User: A tryptophan on a strand, close to a pair of glutamates, marks this site on a DUF2845 domain-containing protein from Geobacteraceae. The binder is a nanobody, numbered sequentially along its chain.

Target: MVRKHSLAGALLMISVVTTGHCADDRDSMRCNNYLISIGSTAGELLARCGEPASGSHREQVTIDGTRHYRTMITAEIEDWIYNFGPNQFQYQVTIKNGRVKKIQSLGYGY

Starting nanobody: QVQLVESGGGLVQPGRSLRLSCAASGYTISSYYMAWYRQAPGKQRELVASIFSKGSTFYADSVKGRFTISRDNGKNTVYLQMNSLKPEDTAVYYCNVRYQGYWGQGTQVTVSS

Co-folded model of the target and the binder:
């Protein structure tokens, strides 16, 4: 009898948890009774939605200038993760120079 | 009127430590996202460390492991403990209420032999 692969092998392929890497771009994020949109200030985001569950900071360096002069322009970027509980999506909010530049829904929260 | 006053700067040798303080008045900082920035001559101001009201912190890579930000809400003060100081840490250090537009006047830190 030829070697049979068990349904456990198929279950292992199915049970490989594919979570959290299906980020979807959104125009807005709802928190409580408020809608946070692209272009909202980080101050408004903090006031309406509170502090994120986690966050990171990075710098984006762009060289800008004319052919005769070049300047280094540094943008502060923060990525904030909001968790609204197990029945709502988490969101990653990207803040550039104090304004919301991107909102991405992530997998369900906790 | 909101005021942030930095203190604790000075001239120190490489490898030594300093503790900066940022005392706030006219404003209770216990609910606010606070930060330390620095600016060396001829360079852009850069974020050094930040602290959320709930105590979560962030550090620039250049200071991680050497600097510690903390707050004492009872004294309405934010601190920056700076250990293992290097000449490249030489700058004016500023306290800031993030995204609210409040800045201190700065305190000079000079690390030199």
């Amino acid at each position: 009898m030829v070697r049979k692969h068990s349904l456990a092998g198929a279950l292992l392929m199915i049970s490989v948890v594919t979570t959290g890497h299906c980020a979807d771009d959104r125009d807005s994020m709802r928190c409580n009774n408020y809608l946070i949109s692209i272009g909202s200030t980080a101050g408004e985001l903090l006031a309406r939605c509170g502090e994120p569950a986690s966050g990171s900071h990075r710098e984006q360096v762009t060289i800008d200038g004319t052919r005769h002069y070049r300047t280094m322009i540094t943008a502060e970027i923060e990525d904030w993760i909001y968790n609204f509980g197990p029945n709502q999506f988490q969101y990653q909010v990207t803040i550039k120079n104090g304004r919301v530049k991107k909102i991405q829904s992530l997998g369900y929260g906790y | 009127q909101v005021q942030l006053v930095e203190s604790g700067g000075g001239l120190v040798q490489p490898g030594r430590s300093l503790r900066l303080s940022c005392a706030a008045s006219g404003y209770t900082i216990s609910s606010y996202y606070m930060a330390w920035y620095r600016q060396a001559p001829g360079k852009q101001r850069e974020l050094v460390a930040s602290i959320f009201s709930k105590g979560s912190t962030f550090y620039a890579d250049s200071v991680k492991g050497r600097f510690t930000i903390s707050r004492d809400n009872g004294k309405n003060t934010v601190y920056l403990q700076m250990n293992s100081l290097k000449p490249e840490d030489t700058a004016v250090y500023y306290c800031n209420v993030r995204y609210q537009g409040y800045w201190g006047q700065g305190t000079q830190v000079t690390v030199s032999s």

How do they meet?

Advisor: That tryptophan is the target's W80, and binder residues Y33, F52 and Y99 all rest against it. Both tyrosines hydrogen-bond to target E78, while binder R98 forms salt bridges with target E76 and E78. Every structure and outcome here is a computed prediction, with no experiment to confirm it. Each trial alters the working design, the best-ranked nanobody up to that point, and is compared with it.

User: The first trial is K54->F/F58->Y, both in the binder's CDR2. K54 only grazes target E51, and F58 lies against target H57. What happens?

Advisor: The pair underperforms in silico and is dropped. F54 packs against target A53 and S54, and Y58 stays on target H57. Removing a positive charge near an acidic residue may outweigh the added packing, but either substitution could be responsible.

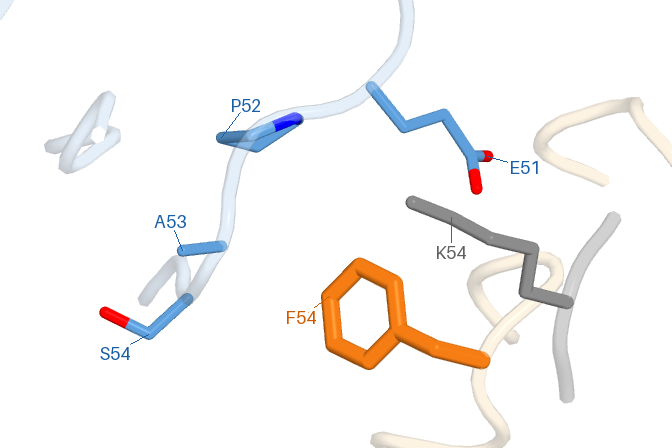
K54->F near target E51, P52, A53 and S54, with the old side chain gray, the new one orange and the target blue. Only one of the repeated predictions is pictured each time, with dashes for its possible hydrogen bonds; a bond that most other predictions lack is treated as absent in the text.

User: What about K54->S alone, at that same light contact with target E51?

Advisor: It ranks far worse, and the model cannot place the nanobody with confidence. The lysine's slight contact does not explain so large an effect, though its charge may attract target E51 from a distance.

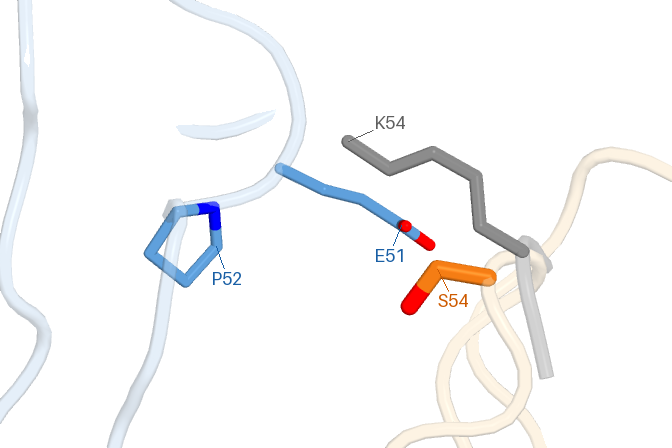
K54->S beside target E51 and P52.

User: In the binder's CDR3, R98 pairs with target E76 and E78. How does R98->N do?

Advisor: By the model, this variant is much less likely to bind, and no reliable pose emerges. Asparagine is short and neutral, so it presumably cannot offset two neighboring carboxylates.

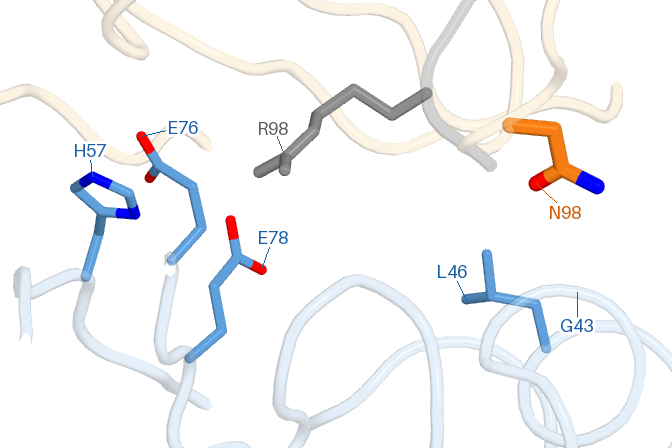
R98->N with target H57, E76 and E78.

User: Take Y33->M/S53->A. Y33, in CDR1, packs on target E78 and W80 and hydrogen-bonds to E78. S53, in CDR2, bonds to target E51 through both backbone and side chain.

Advisor: Together they are predicted to impair binding. M33 keeps only the contact with target W80, and binder A53 only the backbone bond to E51. Binder F58 spreads onto target G55, S56 and E78, apparently without making up for the two missing hydrogen bonds. The starting sequence remains the working design.

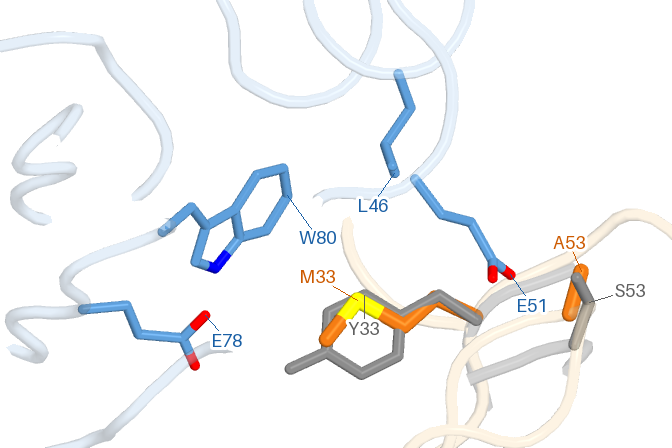
Y33->M/S53->A with target E51, E78 and W80.

User: And F58->H, which changes the ring lying on target H57?

Advisor: This one ranks better, so H58 enters the working design. It still packs on target H57, while binder Y33 gains a hydrogen bond to that histidine and Y99 reaches target I95. A smaller, more polar ring may let its neighbors settle more closely.

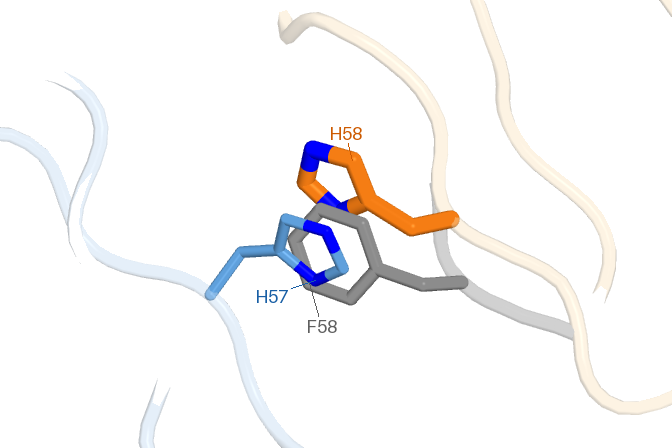
F58->H against target H57.

User: Next is Y99->H/Q100->T in CDR3. Y99 touches target A42, E78, W80, I95 and G98 and hydrogen-bonds to E78, while Q100 just brushes target G43.

Advisor: The prediction is strongly deleterious. H99 keeps the bond to target E78 and packs on A42, L46 and W80, but loses I95 and G98. T100 makes no lasting contact. Elsewhere, binder Y33 stops packing on target E78, and binder E46 sits near the like-charged target E59. Histidine may be too small for this largely nonpolar patch, although the two substitutions are not separated.

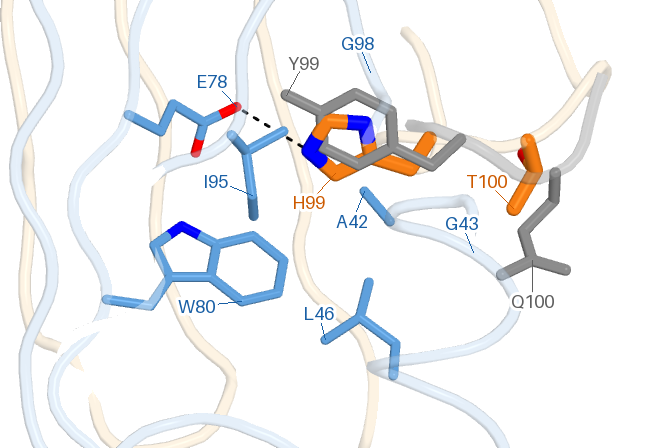
Y99->H/Q100->T with target A42, G43, E78, W80, I95 and G98.

User: Binder Y33 now hydrogen-bonds to target H57 and E78 and packs on E78 and W80. What does Y33->F do?

Advisor: It underperforms by a wide margin in silico, leaving the pose uncertain. Only the hydroxyl is removed, which suggests that its hydrogen bonds matter. Methionine also lacks that group, and the contacts do not explain why the earlier variant carrying it still finds a pose.

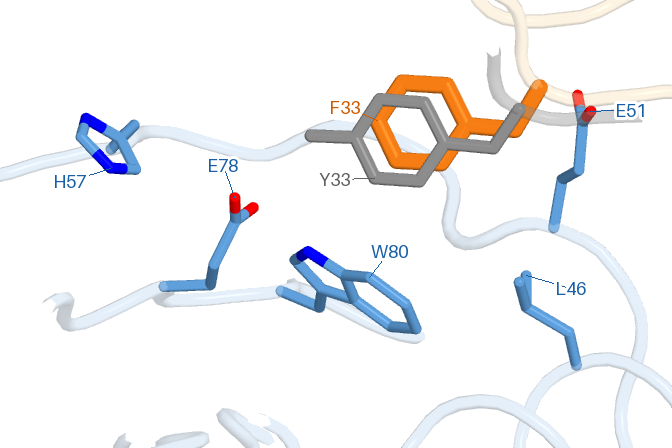
Y33->F with target H57, E78 and W80.

User: Consider F52->W/S53->A in CDR2. F52 covers target E51, P52 and W80, and S53 has its two bonds to target E51.

Advisor: The combination is predicted to improve binding, and both substitutions are carried forward. W52 keeps those contacts and adds target L46. Binder A53 retains the backbone bond to E51, and binder K54 now hydrogen-bonds to the backbone of target P52 and A53. The larger ring plausibly covers more hydrophobic surface, but neither change can be credited alone.

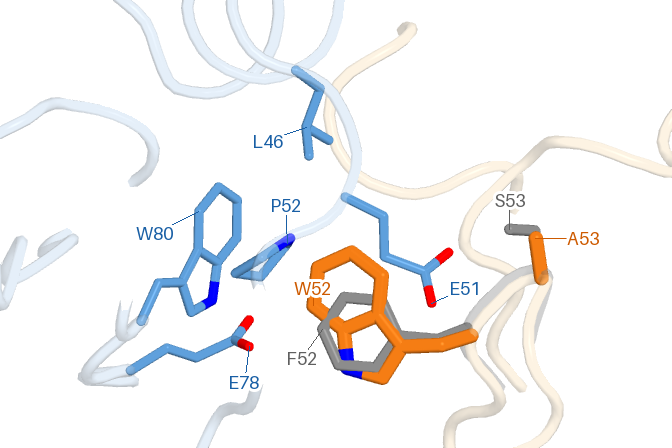
F52->W/S53->A with target L46, E51, P52 and W80.

User: Besides those bonds, binder K54 now packs on target E51 and bonds to it through the backbone. How does K54->V compare?

Advisor: It ranks worse. V54 hardly reaches target E51, and binder R98 loses its salt bridge to target E76. A short, branched, uncharged side chain seems a poor stand-in for lysine beside this acidic loop.

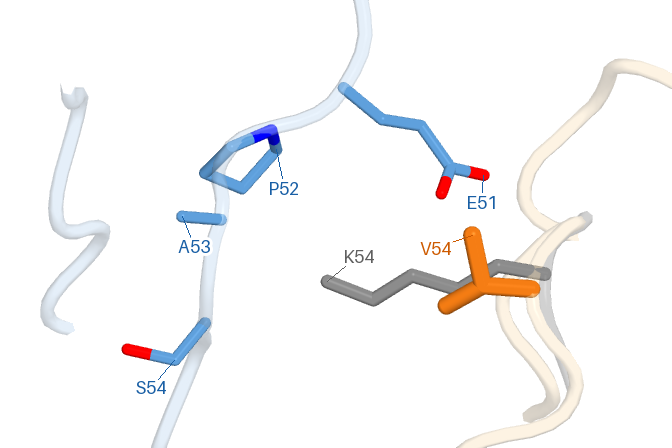
K54->V with target E51, P52, A53 and S54.

User: Binder A53 makes just its backbone hydrogen bond to target E51. What about A53->P?

Advisor: It is predicted to be about neutral, so the working design keeps alanine. Proline has no amide hydrogen to donate and makes only a faint contact with target E51. Binder K54 also loses its bonds to target P52 and A53, so these hydrogen bonds appear dispensable.

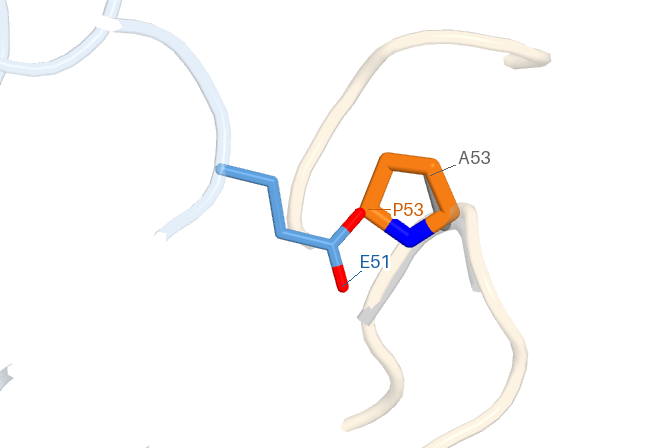
A53->P beside target E51.

User: Then K54->D, replacing the lysine that contacts target E51 and the backbone of target P52 and A53?

Advisor: The model makes binding far less likely and offers no trustworthy pose. Aspartate could be repelled by target E51, but neutral serine also does very badly, so losing the lysine may be enough.

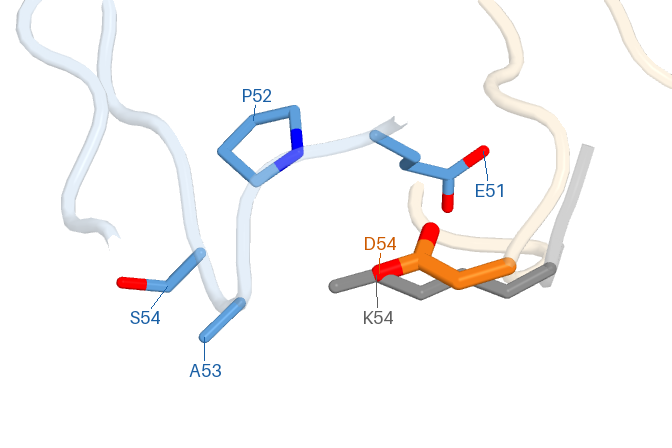
K54->D laid onto the earlier design's pose, with target E51, P52, A53 and S54.

User: How does R98->S fare, given the arginine's salt bridges to target E76 and E78?

Advisor: It is predicted to impair binding severely, with no dependable placement of the nanobody. Like asparagine, serine is polar but has neither the reach nor the charge that the glutamates seem to require.

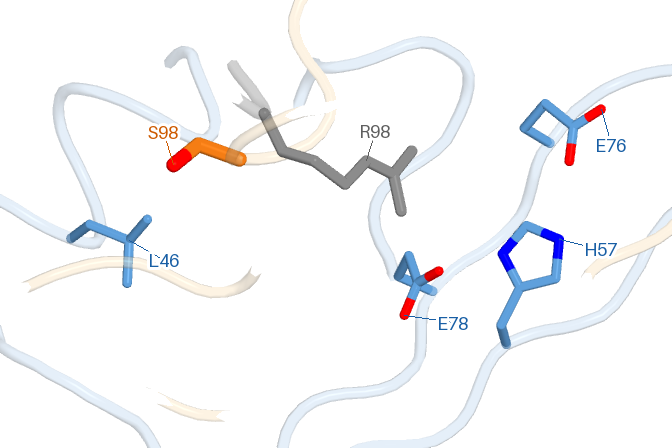
R98->S with target H57, E76 and E78.

User: Now W52->V/Y99->I. W52 lies on target L46, E51, P52 and W80. Y99 touches target A42, L46, E78, W80, I95 and G98 and hydrogen-bonds to E78.

Advisor: This pair ranks far below the working design, and the model settles on no convincing complex. Two rings on target W80 give way to smaller, branched side chains, which probably cannot cover the same surface. Their separate shares are unknown.

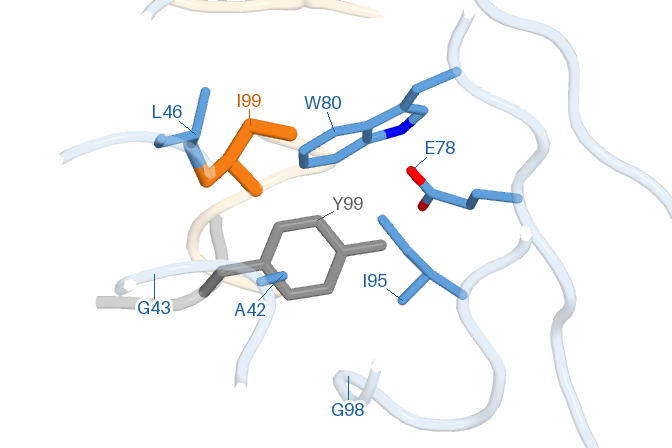
Y99->I with target A42, L46, E78, W80, I95 and G98.

User: What of W52->M/R98->S, changing the ring on target L46, E51, P52 and W80 along with the partner of target E76 and E78?

Advisor: In silico it underperforms heavily, again without a reliable pose. R98->S does that by itself, so this trial says little about methionine at binder position 52.

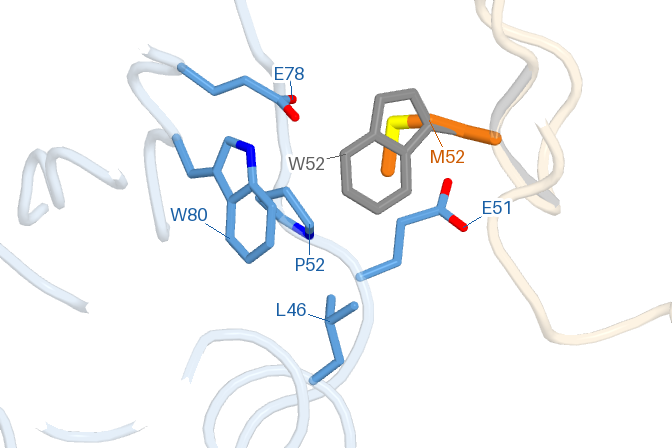
W52->M laid onto the earlier design's pose, with target L46, E51, P52 and W80.

User: And Y99->L alone, where the tyrosine bonds to target E78 and packs across the patch around W80 and I95?

Advisor: Leucine is predicted to be highly deleterious, and the binder's position becomes uncertain. Being hydrophobic is apparently not enough. Tyrosine offers both a broad ring and a hydrogen bond, a combination that leucine and isoleucine lack and the smaller histidine only partly supplies.

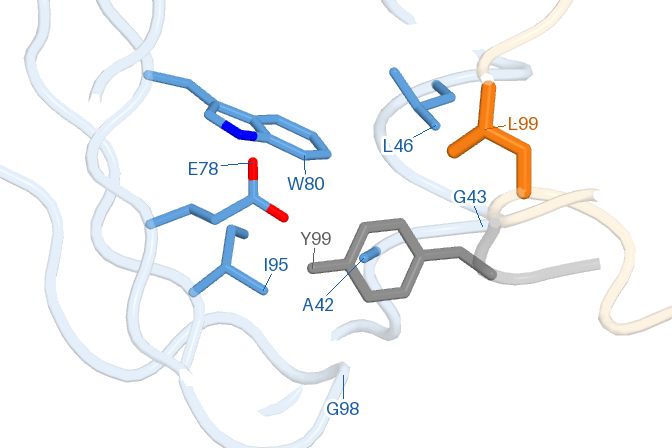
Y99->L laid onto the earlier design's pose, with target A42, E78, W80 and I95.

User: R98->K is another substitution at the residue bridging target E76 and E78. What does the model say?

Advisor: It outperforms the working design in silico and is kept. K98 preserves both salt bridges, while binder K54 gives up its bonds to the backbone of target P52 and A53. Alongside asparagine and serine, this points to positive charge as the requirement. The contacts do not show why lysine edges out arginine.

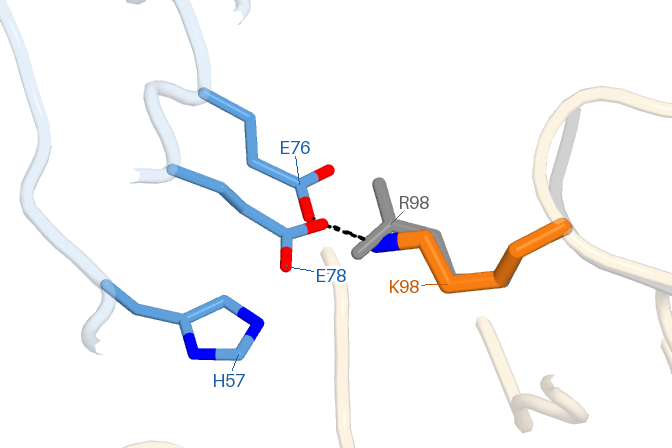
R98->K with target H57, E76 and E78.

User: What follows from W52->I alone, at the ring packed on target L46, E51, P52 and W80?

Advisor: It ranks much worse. I52 merely skims target E51 and loses the other three contacts. The interface shifts too: binder Y33 loses its bond to target H57, framework Q44 loses its bond to target T74, and framework L47 moves from target E76 to H57. A large, flat side chain here probably helps seat the whole nanobody.

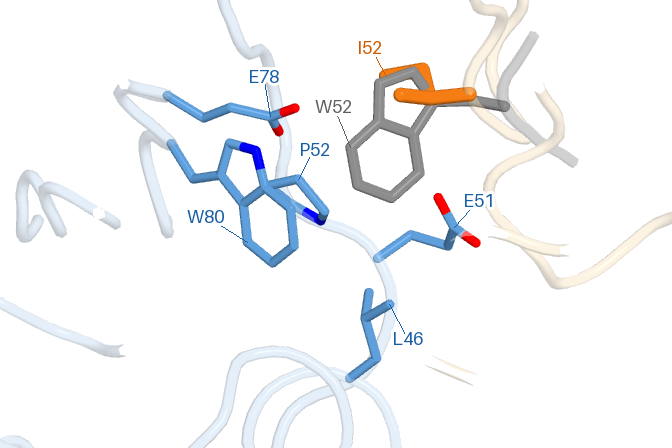
W52->I with target L46, E51, P52 and W80.

User: Take Y33->R/K54->M. Y33 bonds to target H57 and E78 and packs on E78 and W80, while K54 packs on target E51 and bonds to it through the backbone.

Advisor: The variant is far less likely to bind, by the model, and has no credible pose. Arginine might pair with target E78 but lacks the tyrosine's ring, and methionine has roughly lysine's length without its charge. Either loss could account for the result.

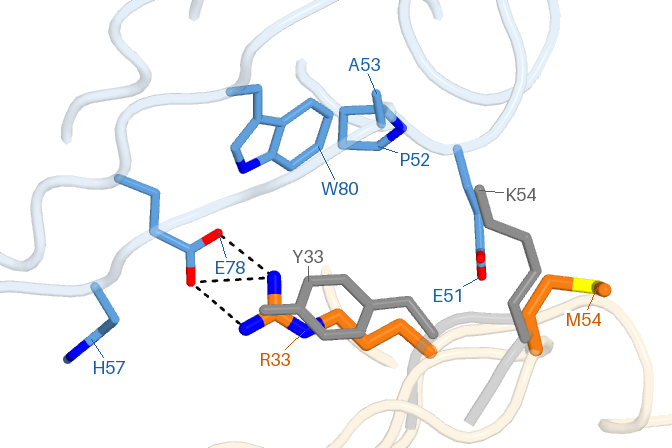
Y33->R/K54->M with target E51, H57, E78 and W80.

User: Which design comes out on top?

Advisor: The one carrying F52->W/S53->A/F58->H/R98->K. It ranks far better than the start, and its predicted interface is confident.

Final nanobody: QVQLVESGGGLVQPGRSLRLSCAASGYTISSYYMAWYRQAPGKQRELVASIWAKGSTHYADSVKGRFTISRDNGKNTVYLQMNSLKPEDTAVYYCNVKYQGYWGQGTQVTVSS

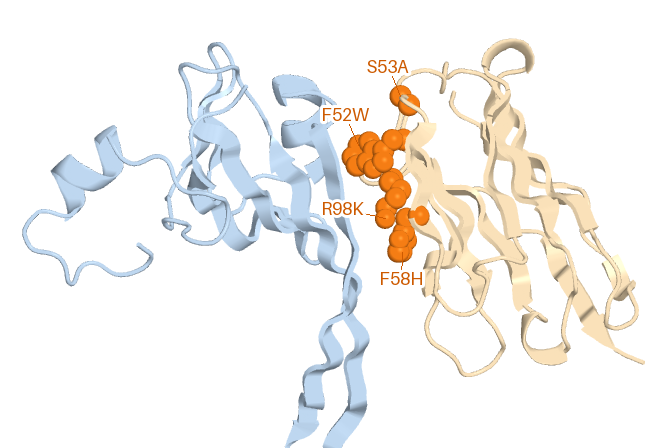
The whole final complex, with the target pale blue, the binder pale orange and side chains that differ from the start as orange spheres.

User: What does this target want from a binder?

Advisor: The predictions favor aromatic rings around target W80 and positive charges by its glutamates. On the binder, that means tyrosine at 33, bonding to target H57 and E78, and tyrosine at 99, bonding to E78 and covering A42, W80, I95 and G98. Position 52 suits a large ring, with tryptophan spanning target L46, E51, P52 and W80. Position 98 calls for a cation to bridge target E76 and E78, with lysine ahead of arginine, and 54 does best as lysine beside target E51.

Histidine is preferred over phenylalanine at binder position 58, against target H57, while 53 accepts alanine or proline. Framework Y37, Q44 and L47 add contacts with target T74 and E76, though no trial tests them. The predictions argue against removing the hydroxyl at 33, replacing the rings at 52 or 99 with aliphatic side chains, and giving up the positive charge at 54 or 98.